The surface this antibody Fv covers on its target, a GYD domain-containing protein from a Paracoccaceae bacterium, is a set of helices, the loops beside them and a few strand residues. All structures and binding effects here come from computed models of the complex, not from measurements.

Target: MKTYIVYGRSNSEYASGMVSKPQNRIDVVKPMLDQFNIKIREFLFTSSESFNFFSIVEAENDSDVEALSAVVFSSGTWDSMHWSRAYDSQEYKKIYEKAHDGVNSYVTSMQLAGDG

Starting Fv: VH: EVQLVQSGAEVKKPGASVKVSCKASGFTSTLYIIHWVRQRPGQGLEWIGWIYVKSLVTMFDPKFQGKARITVDASISTAYLELSRLRSDDTAVYYCSRDNLKYWGQGTLVTVSS VL: AVVMTQTPLSLPVTLGQPASISCKSSQSLLDFMGMDLLNWFQQRPGQSPKRLIYLADQRDSGVPDRFSGSGSGTDFTLKISRVEAEDLGVYYCWQNAFAVHTFGQGTKLEIK

Backbone model:
């Protein structure tokens, strides 16, 4: 299971609907996400200019998140929809351990080529 | 201001293919879904499918799977519907639409006859 | 796929009287915030369809207030409080709650 952020901005038609009829049906989200093998960890709204929706989800494959994003955007309630792979602090350290190892190999290659 | 302009009417023989274009102008968003809808003579609206221009992911009503193909040339803001192995019952007006079917093209009549 | 069932398929009306059209979906159209992803369209003879209602009950810009949408989940209604001659045509419901979007069969509004 990998961690992803999913965020977007709902459109003005959706905002009008929410002002007209405020509701919360987060309970309907889980069955939809189960069809994509996606688990939700966080589901938040915010007042950023760039996006007003933010979530943290878990999925096995990037393609599952891309497929979900396309389907969600097809509902016509979004101006934008984005996702990104995310890493916790331990995963982040391991990524930079790989970079550290690559720098040593890269420096070795540069030393061999440039020692002239 | 905003506009969807479709290519002109087509007359085809059974077994042929057709490619209908839909050019968008006046829209500001670069993230969008294009829908295709058909209407056979004297019948209701049938949703064919959509394409999401960001990822080029497509979705079709099952009865059009393998029959229809939807593509986009983003450089000229133009979407295409291609229908293959045409039959007489594919005679219809084909519409493109955008922004959750708020904006519609003028429709393209495709006539399939021997 | 989600099946959208409209009733009646033909609705004879007298001008100036109310009209009511039902649309039922085989599955709930509610999204994660409880918004119903159900839309209503009008098609006048020889014209492209025109969206009237989005999110089950929100009128599009320029749509007369004699049109109203209601319902939630699986059962939806379009009402015209006083039918005018320009309202004659075919009305469709359409769901965008699922990846495969579907229209109802249409309801023809015609003079009695």

H: and L: mark the antibody's heavy and light chains, each numbered sequentially; unprefixed residues are the target's. Initially, the heavy chain lies along the helix from Glu66 to Ser75, while CDR-L1 reaches around Tyr14 toward Phe43 and Phe45. Each design is compared with the parent, the best so far.

The H:Tyr52Trp/L:Leu30Met/L:Asp36Val/L:Leu55Phe variant looks like a worse binder than the parent in the prediction. H:Tyr52 normally rests on Ala70 and Phe73, and L:Leu55 on Tyr14, while L:Leu30 and L:Asp36 only graze Arg25 and Lys21. Larger rings may crowd the first two sites, but with no reliable pose, none of the four can be singled out.

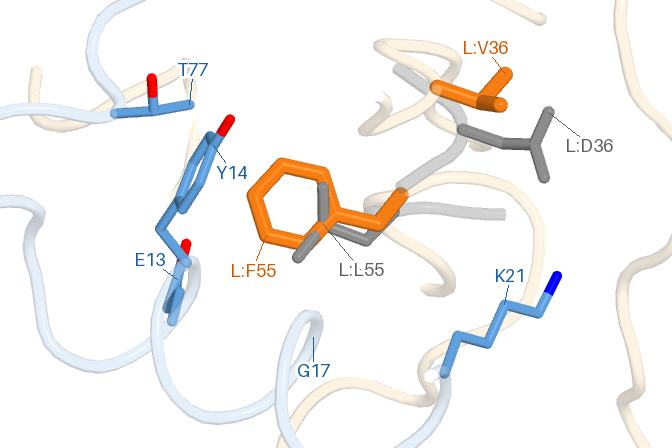
L:Leu55Phe and L:Asp36Val near Glu13, Tyr14 and Lys21, with old side chains gray, new ones orange and target residues blue. Dashes in these pictures mark polar contacts in a single prediction; the discussion ignores those that don't recur across predictions.

Carrying H:Tyr32Asp/H:Ser55Arg/L:Phe32Ser, the modelled complex appears less stable than the parent's. H:Tyr32 hardly reaches Phe73, but H:Ser55 hydrogen-bonds to Glu66, and L:Phe32 sits against Val29, Phe43 and Trp78. Serine could not fill that hydrophobic patch, which is a plausible cause, though the model settles on no trustworthy arrangement to confirm it.

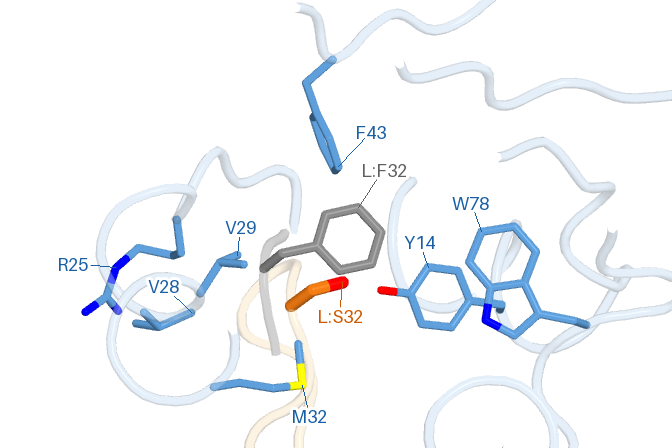
L:Phe32Ser with Val29, Phe43 and Trp78 among the surrounding residues.

With L:Asn96Ser, the antibody is predicted to bind more tightly, and this becomes the parent. Both side chains at this CDR-L3 position touch Ser75 and hydrogen-bond to its backbone. Elsewhere, L:Phe32 gains Ile26 and L:Met33 gains Asn24, while H:Ser55 loses its bond to Glu66. Perhaps the shorter serine makes the same bond while letting the light chain settle closer.

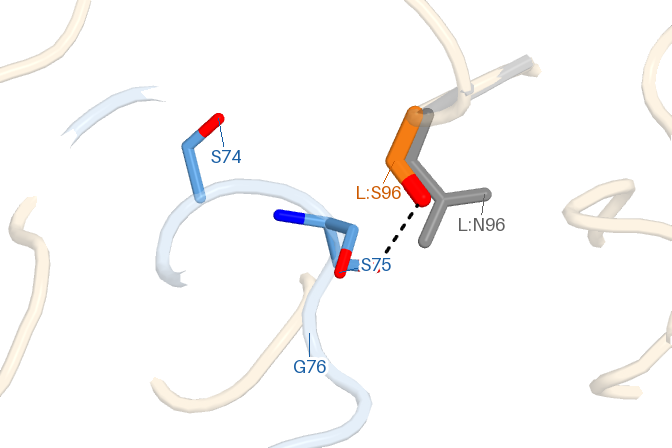
L:Asn96Ser beside Ser74, Ser75 and Gly76.

When you put in H:Ile33Pro/H:Tyr52Ala/L:Met33Leu/L:Tyr54Arg, predicted affinity falls sharply. In the parent, H:Ile33 covers Phe73 and Ser74, H:Tyr52 covers Ala70 and Phe73, L:Met33 lies on Met18, Asn24 and Phe45, and L:Tyr54 meets Glu13. Stripping two of Phe73's partners could be costly, and proline may distort the backbone. No dependable pose emerges, so this remains a guess.

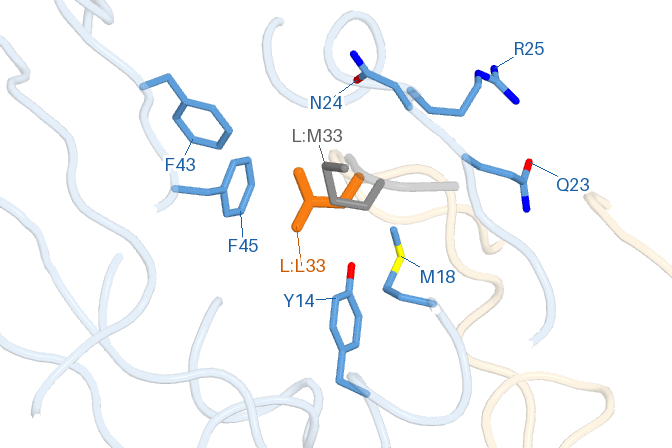
L:Met33Leu, laid onto the parent's pose, near Met18, Asn24 and Phe45.

The L:Phe32Tyr variant is modelled as neither a better nor a worse binder, so the parent stays. Tyrosine keeps the backbone hydrogen bonds to Arg25 and Ile26 and the packing on Ile26, Val29, Phe43 and Phe45, but loses Trp78. L:Gly34 also loses its backbone hydrogen bond to Gln23. The patch seems to tolerate a hydroxyl without rewarding it.

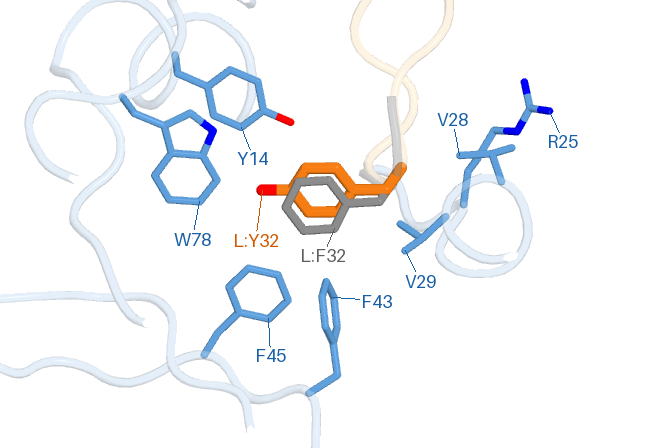
L:Phe32Tyr among Val29, Phe43, Phe45 and Trp78.

Carrying L:Gly34Ile, the computed complex appears far less stable, and its pose is uncertain. Losing the glycine's bond to Gln23 is an unlikely explanation, since the previous design drops it harmlessly. More probably, this part of CDR-L1 needs glycine's backbone freedom or has no room for a branched side chain.

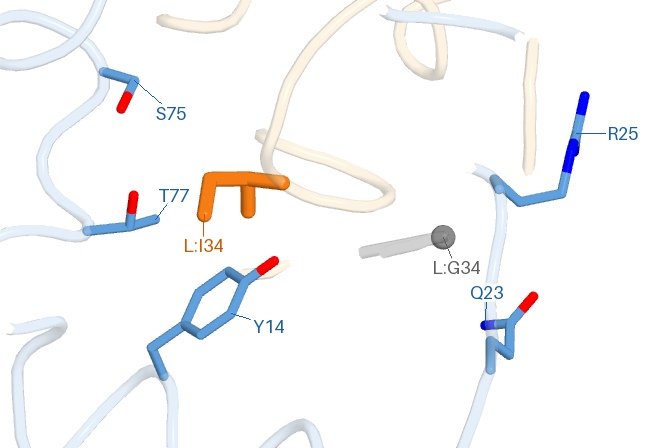
L:Gly34Ile, laid onto the parent's pose, near Gln23 and Arg25.

With H:Leu56Gly/L:Met35Leu/L:Phe98His, predicted binding matches the parent's, and the changes are not kept. H:56 and L:98 make no lasting target contact before or after. Leucine at L:35 touches Tyr14, Gly17 and Met18 just as methionine does, suggesting that hydrophobic bulk matters there more than exact shape.

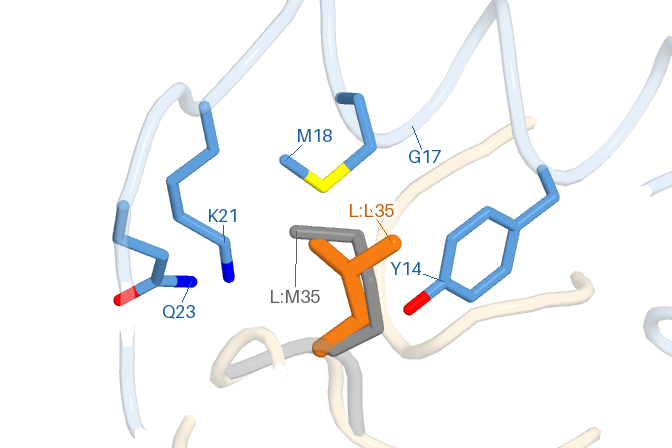
L:Met35Leu against Tyr14, Gly17 and Met18.

When you put in L:Tyr54Lys, predicted affinity holds, and the parent stays. You might expect a salt bridge from this framework position to Glu13, but lysine merely lies against it, as tyrosine does. L:Arg51 pairs with Glu13 from the outset, so a second positive charge may add little.

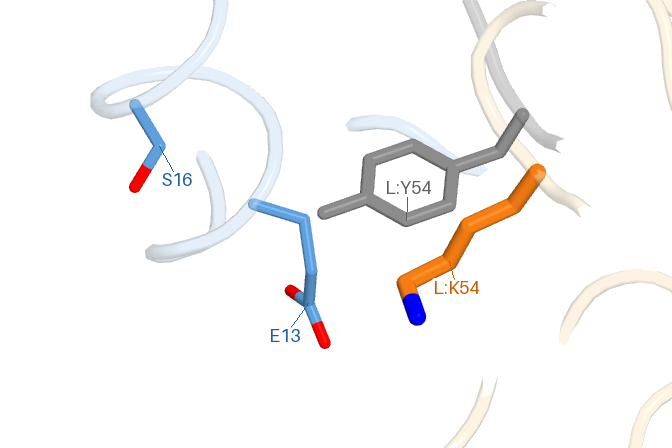
L:Tyr54Lys next to Glu13 and Ser16.

The H:Tyr32Asn/L:Asp31Glu/L:Ala99Met variant comes out level with the parent in predicted binding and is set aside. Asparagine at H:32 makes fuller contact with Phe73, and methionine at L:99 stays on Val71. The longer glutamate at L:31 gives up aspartate's hydrogen bond and packing with Tyr14. Gains and losses may cancel.

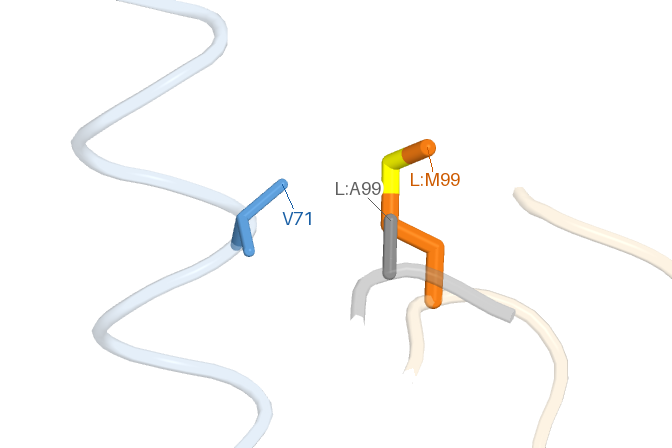
L:Ala99Met beside Val71.

Carrying H:Ser55Ala/H:Val57Ser/L:Asp31Lys, the complex is predicted to be less stable. Alanine still touches Glu66, but serine at H:57 nearly loses Ala70, and lysine at L:31 leaves Tyr14 and only brushes Val28. H:Lys54 trades its bonds to Met81 and His82 for a salt bridge with Glu66. Since the previous design loses the same Tyr14 contact without a net penalty, I would suspect the thinner packing on Ala70 or the reversed charge at L:31.

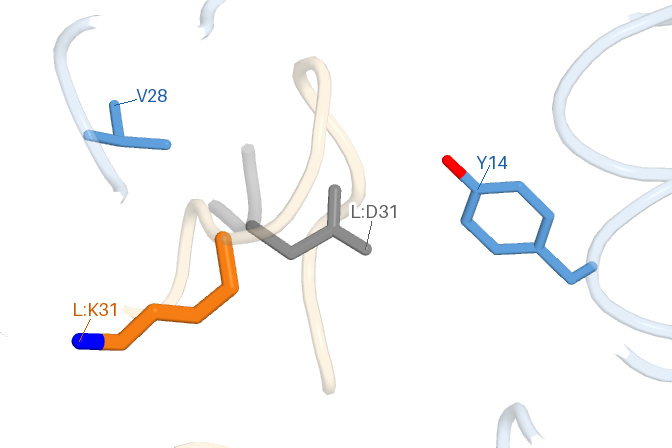
L:Asp31Lys with Tyr14 and Val28.

With L:Gln58His, the antibody is expected to bind just like the parent, which stays. Glutamine in CDR-L2 touches Gly17 and hydrogen-bonds to Ser20, whereas histidine rests on Ser16. That hydrogen bond appears replaceable.

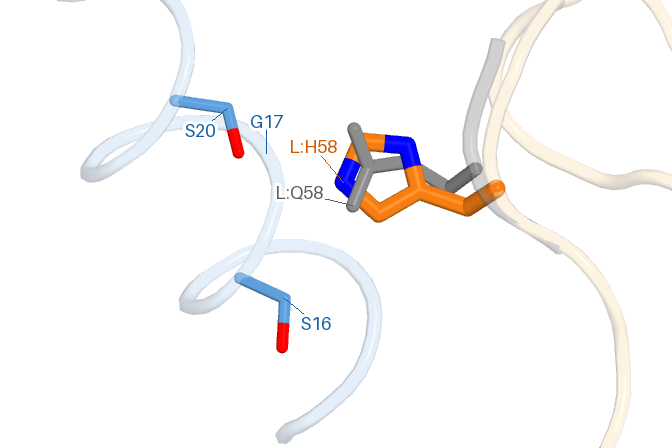
L:Gln58His near Ser16, Gly17 and Ser20.

When you put in L:Phe32Ile, computed affinity holds, and the parent is again unchanged. Isoleucine keeps Ile26 and Phe43 and reaches the target's Leu33, but gives up Val29, Phe45, Trp78 and the backbone bonds to Arg25 and Ile26. Apparently a sizeable nonpolar side chain can serve here without being aromatic.

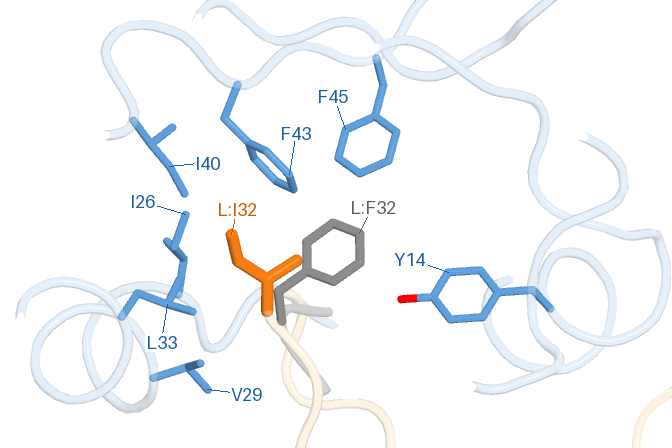
L:Phe32Ile among the target's Ile26, Val29, Leu33 and Phe43.

The H:Leu31Phe/H:Ile33Leu/L:Phe32Tyr/L:Met35Ile variant looks like a better binder in the model and becomes the parent. Where leucine at H:31 touches only Ser80, phenylalanine spans Phe73, Ser80, Met81 and His82. H:Leu33 and L:Ile35 keep their predecessors' contacts, and L:Tyr32, neutral on its own, stays on Val29, Phe43 and Phe45. H:Lys54 loses its bonds to Met81 and His82. The broad ring at H:31 is the likeliest contributor, though no design isolates it.

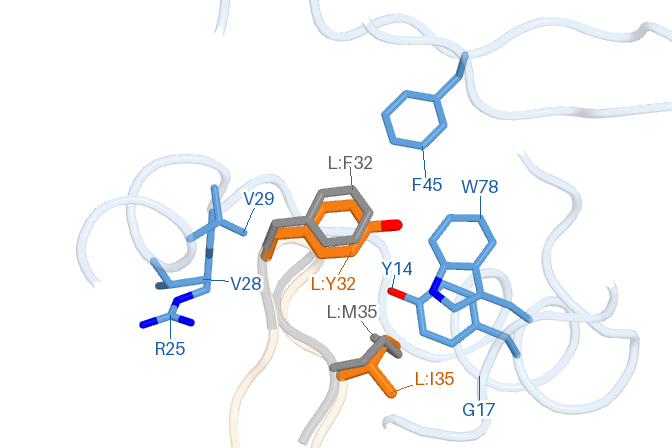
L:Phe32Tyr and L:Met35Ile with Tyr14, Gly17, Val29 and Phe45.

Carrying H:Val57Ile/L:Asp36Ser/L:Asp60Leu, the modelled complex appears more stable, and all three changes are kept. Isoleucine extends the H:57 contact from Ala70 to Glu66. Leucine at L:60 removes a negative charge near Glu13 and itself only skims that residue. Serine at L:36 leaves the target, giving up the parent's salt bridge to Lys21. Added packing and relieved repulsion may together outweigh that loss.

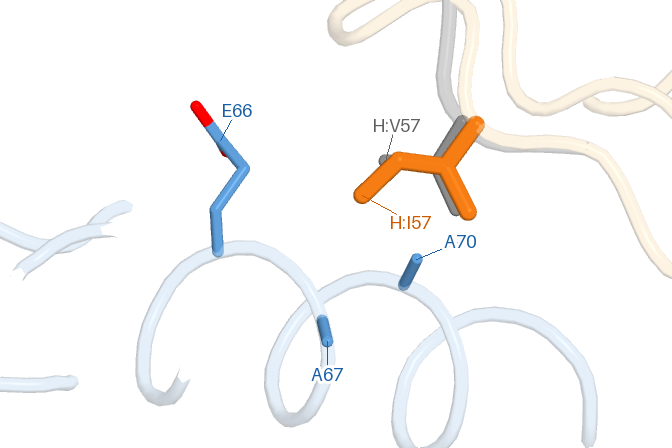
H:Val57Ile beside Glu66, Ala67 and Ala70.

That design is the best overall. Its predicted binding is far better than the starting antibody's, although the modelled interface is only moderately certain.

Final Fv: VH: EVQLVQSGAEVKKPGASVKVSCKASGFTSTFYLIHWVRQRPGQGLEWIGWIYVKSLITMFDPKFQGKARITVDASISTAYLELSRLRSDDTAVYYCSRDNLKYWGQGTLVTVSS VL: AVVMTQTPLSLPVTLGQPASISCKSSQSLLDYMGISLLNWFQQRPGQSPKRLIYLADQRLSGVPDRFSGSGSGTDFTLKISRVEAEDLGVYYCWQSAFAVHTFGQGTKLEIK

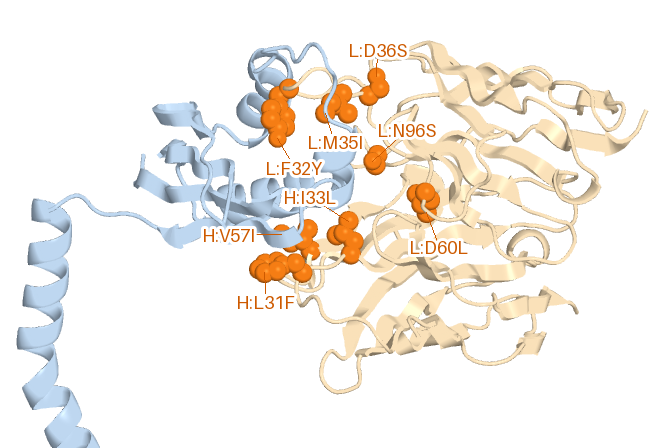
The final complex, with the target pale blue, the antibody pale orange and side chains that differ from the start as orange spheres.

For this target, the predictions favor hydrophobic coverage of two areas. One is the Ala70/Phe73 helix and the neighboring strand, met by aromatics at H:31, H:50 and H:52 and aliphatics at H:33 and H:57. The other runs from Tyr14 and Met18 to Phe43 and Phe45, with phenylalanine, tyrosine or isoleucine at L:32, methionine at L:33 and an aliphatic residue at L:35. Among polar contacts, the favored design has a small serine at L:96 and histidine at L:101 bonding to the backbone of Ser75 and Ser74, L:Asp31 on Tyr14, and L:Arg51 paired with Glu13.

The clearest thing to avoid is bulk in place of L:Gly34. On weaker evidence from combined changes, the models also disfavor shrinking L:32, H:52 or H:57, proline at H:33, lysine at L:31, and an acidic residue at L:60 facing Glu13.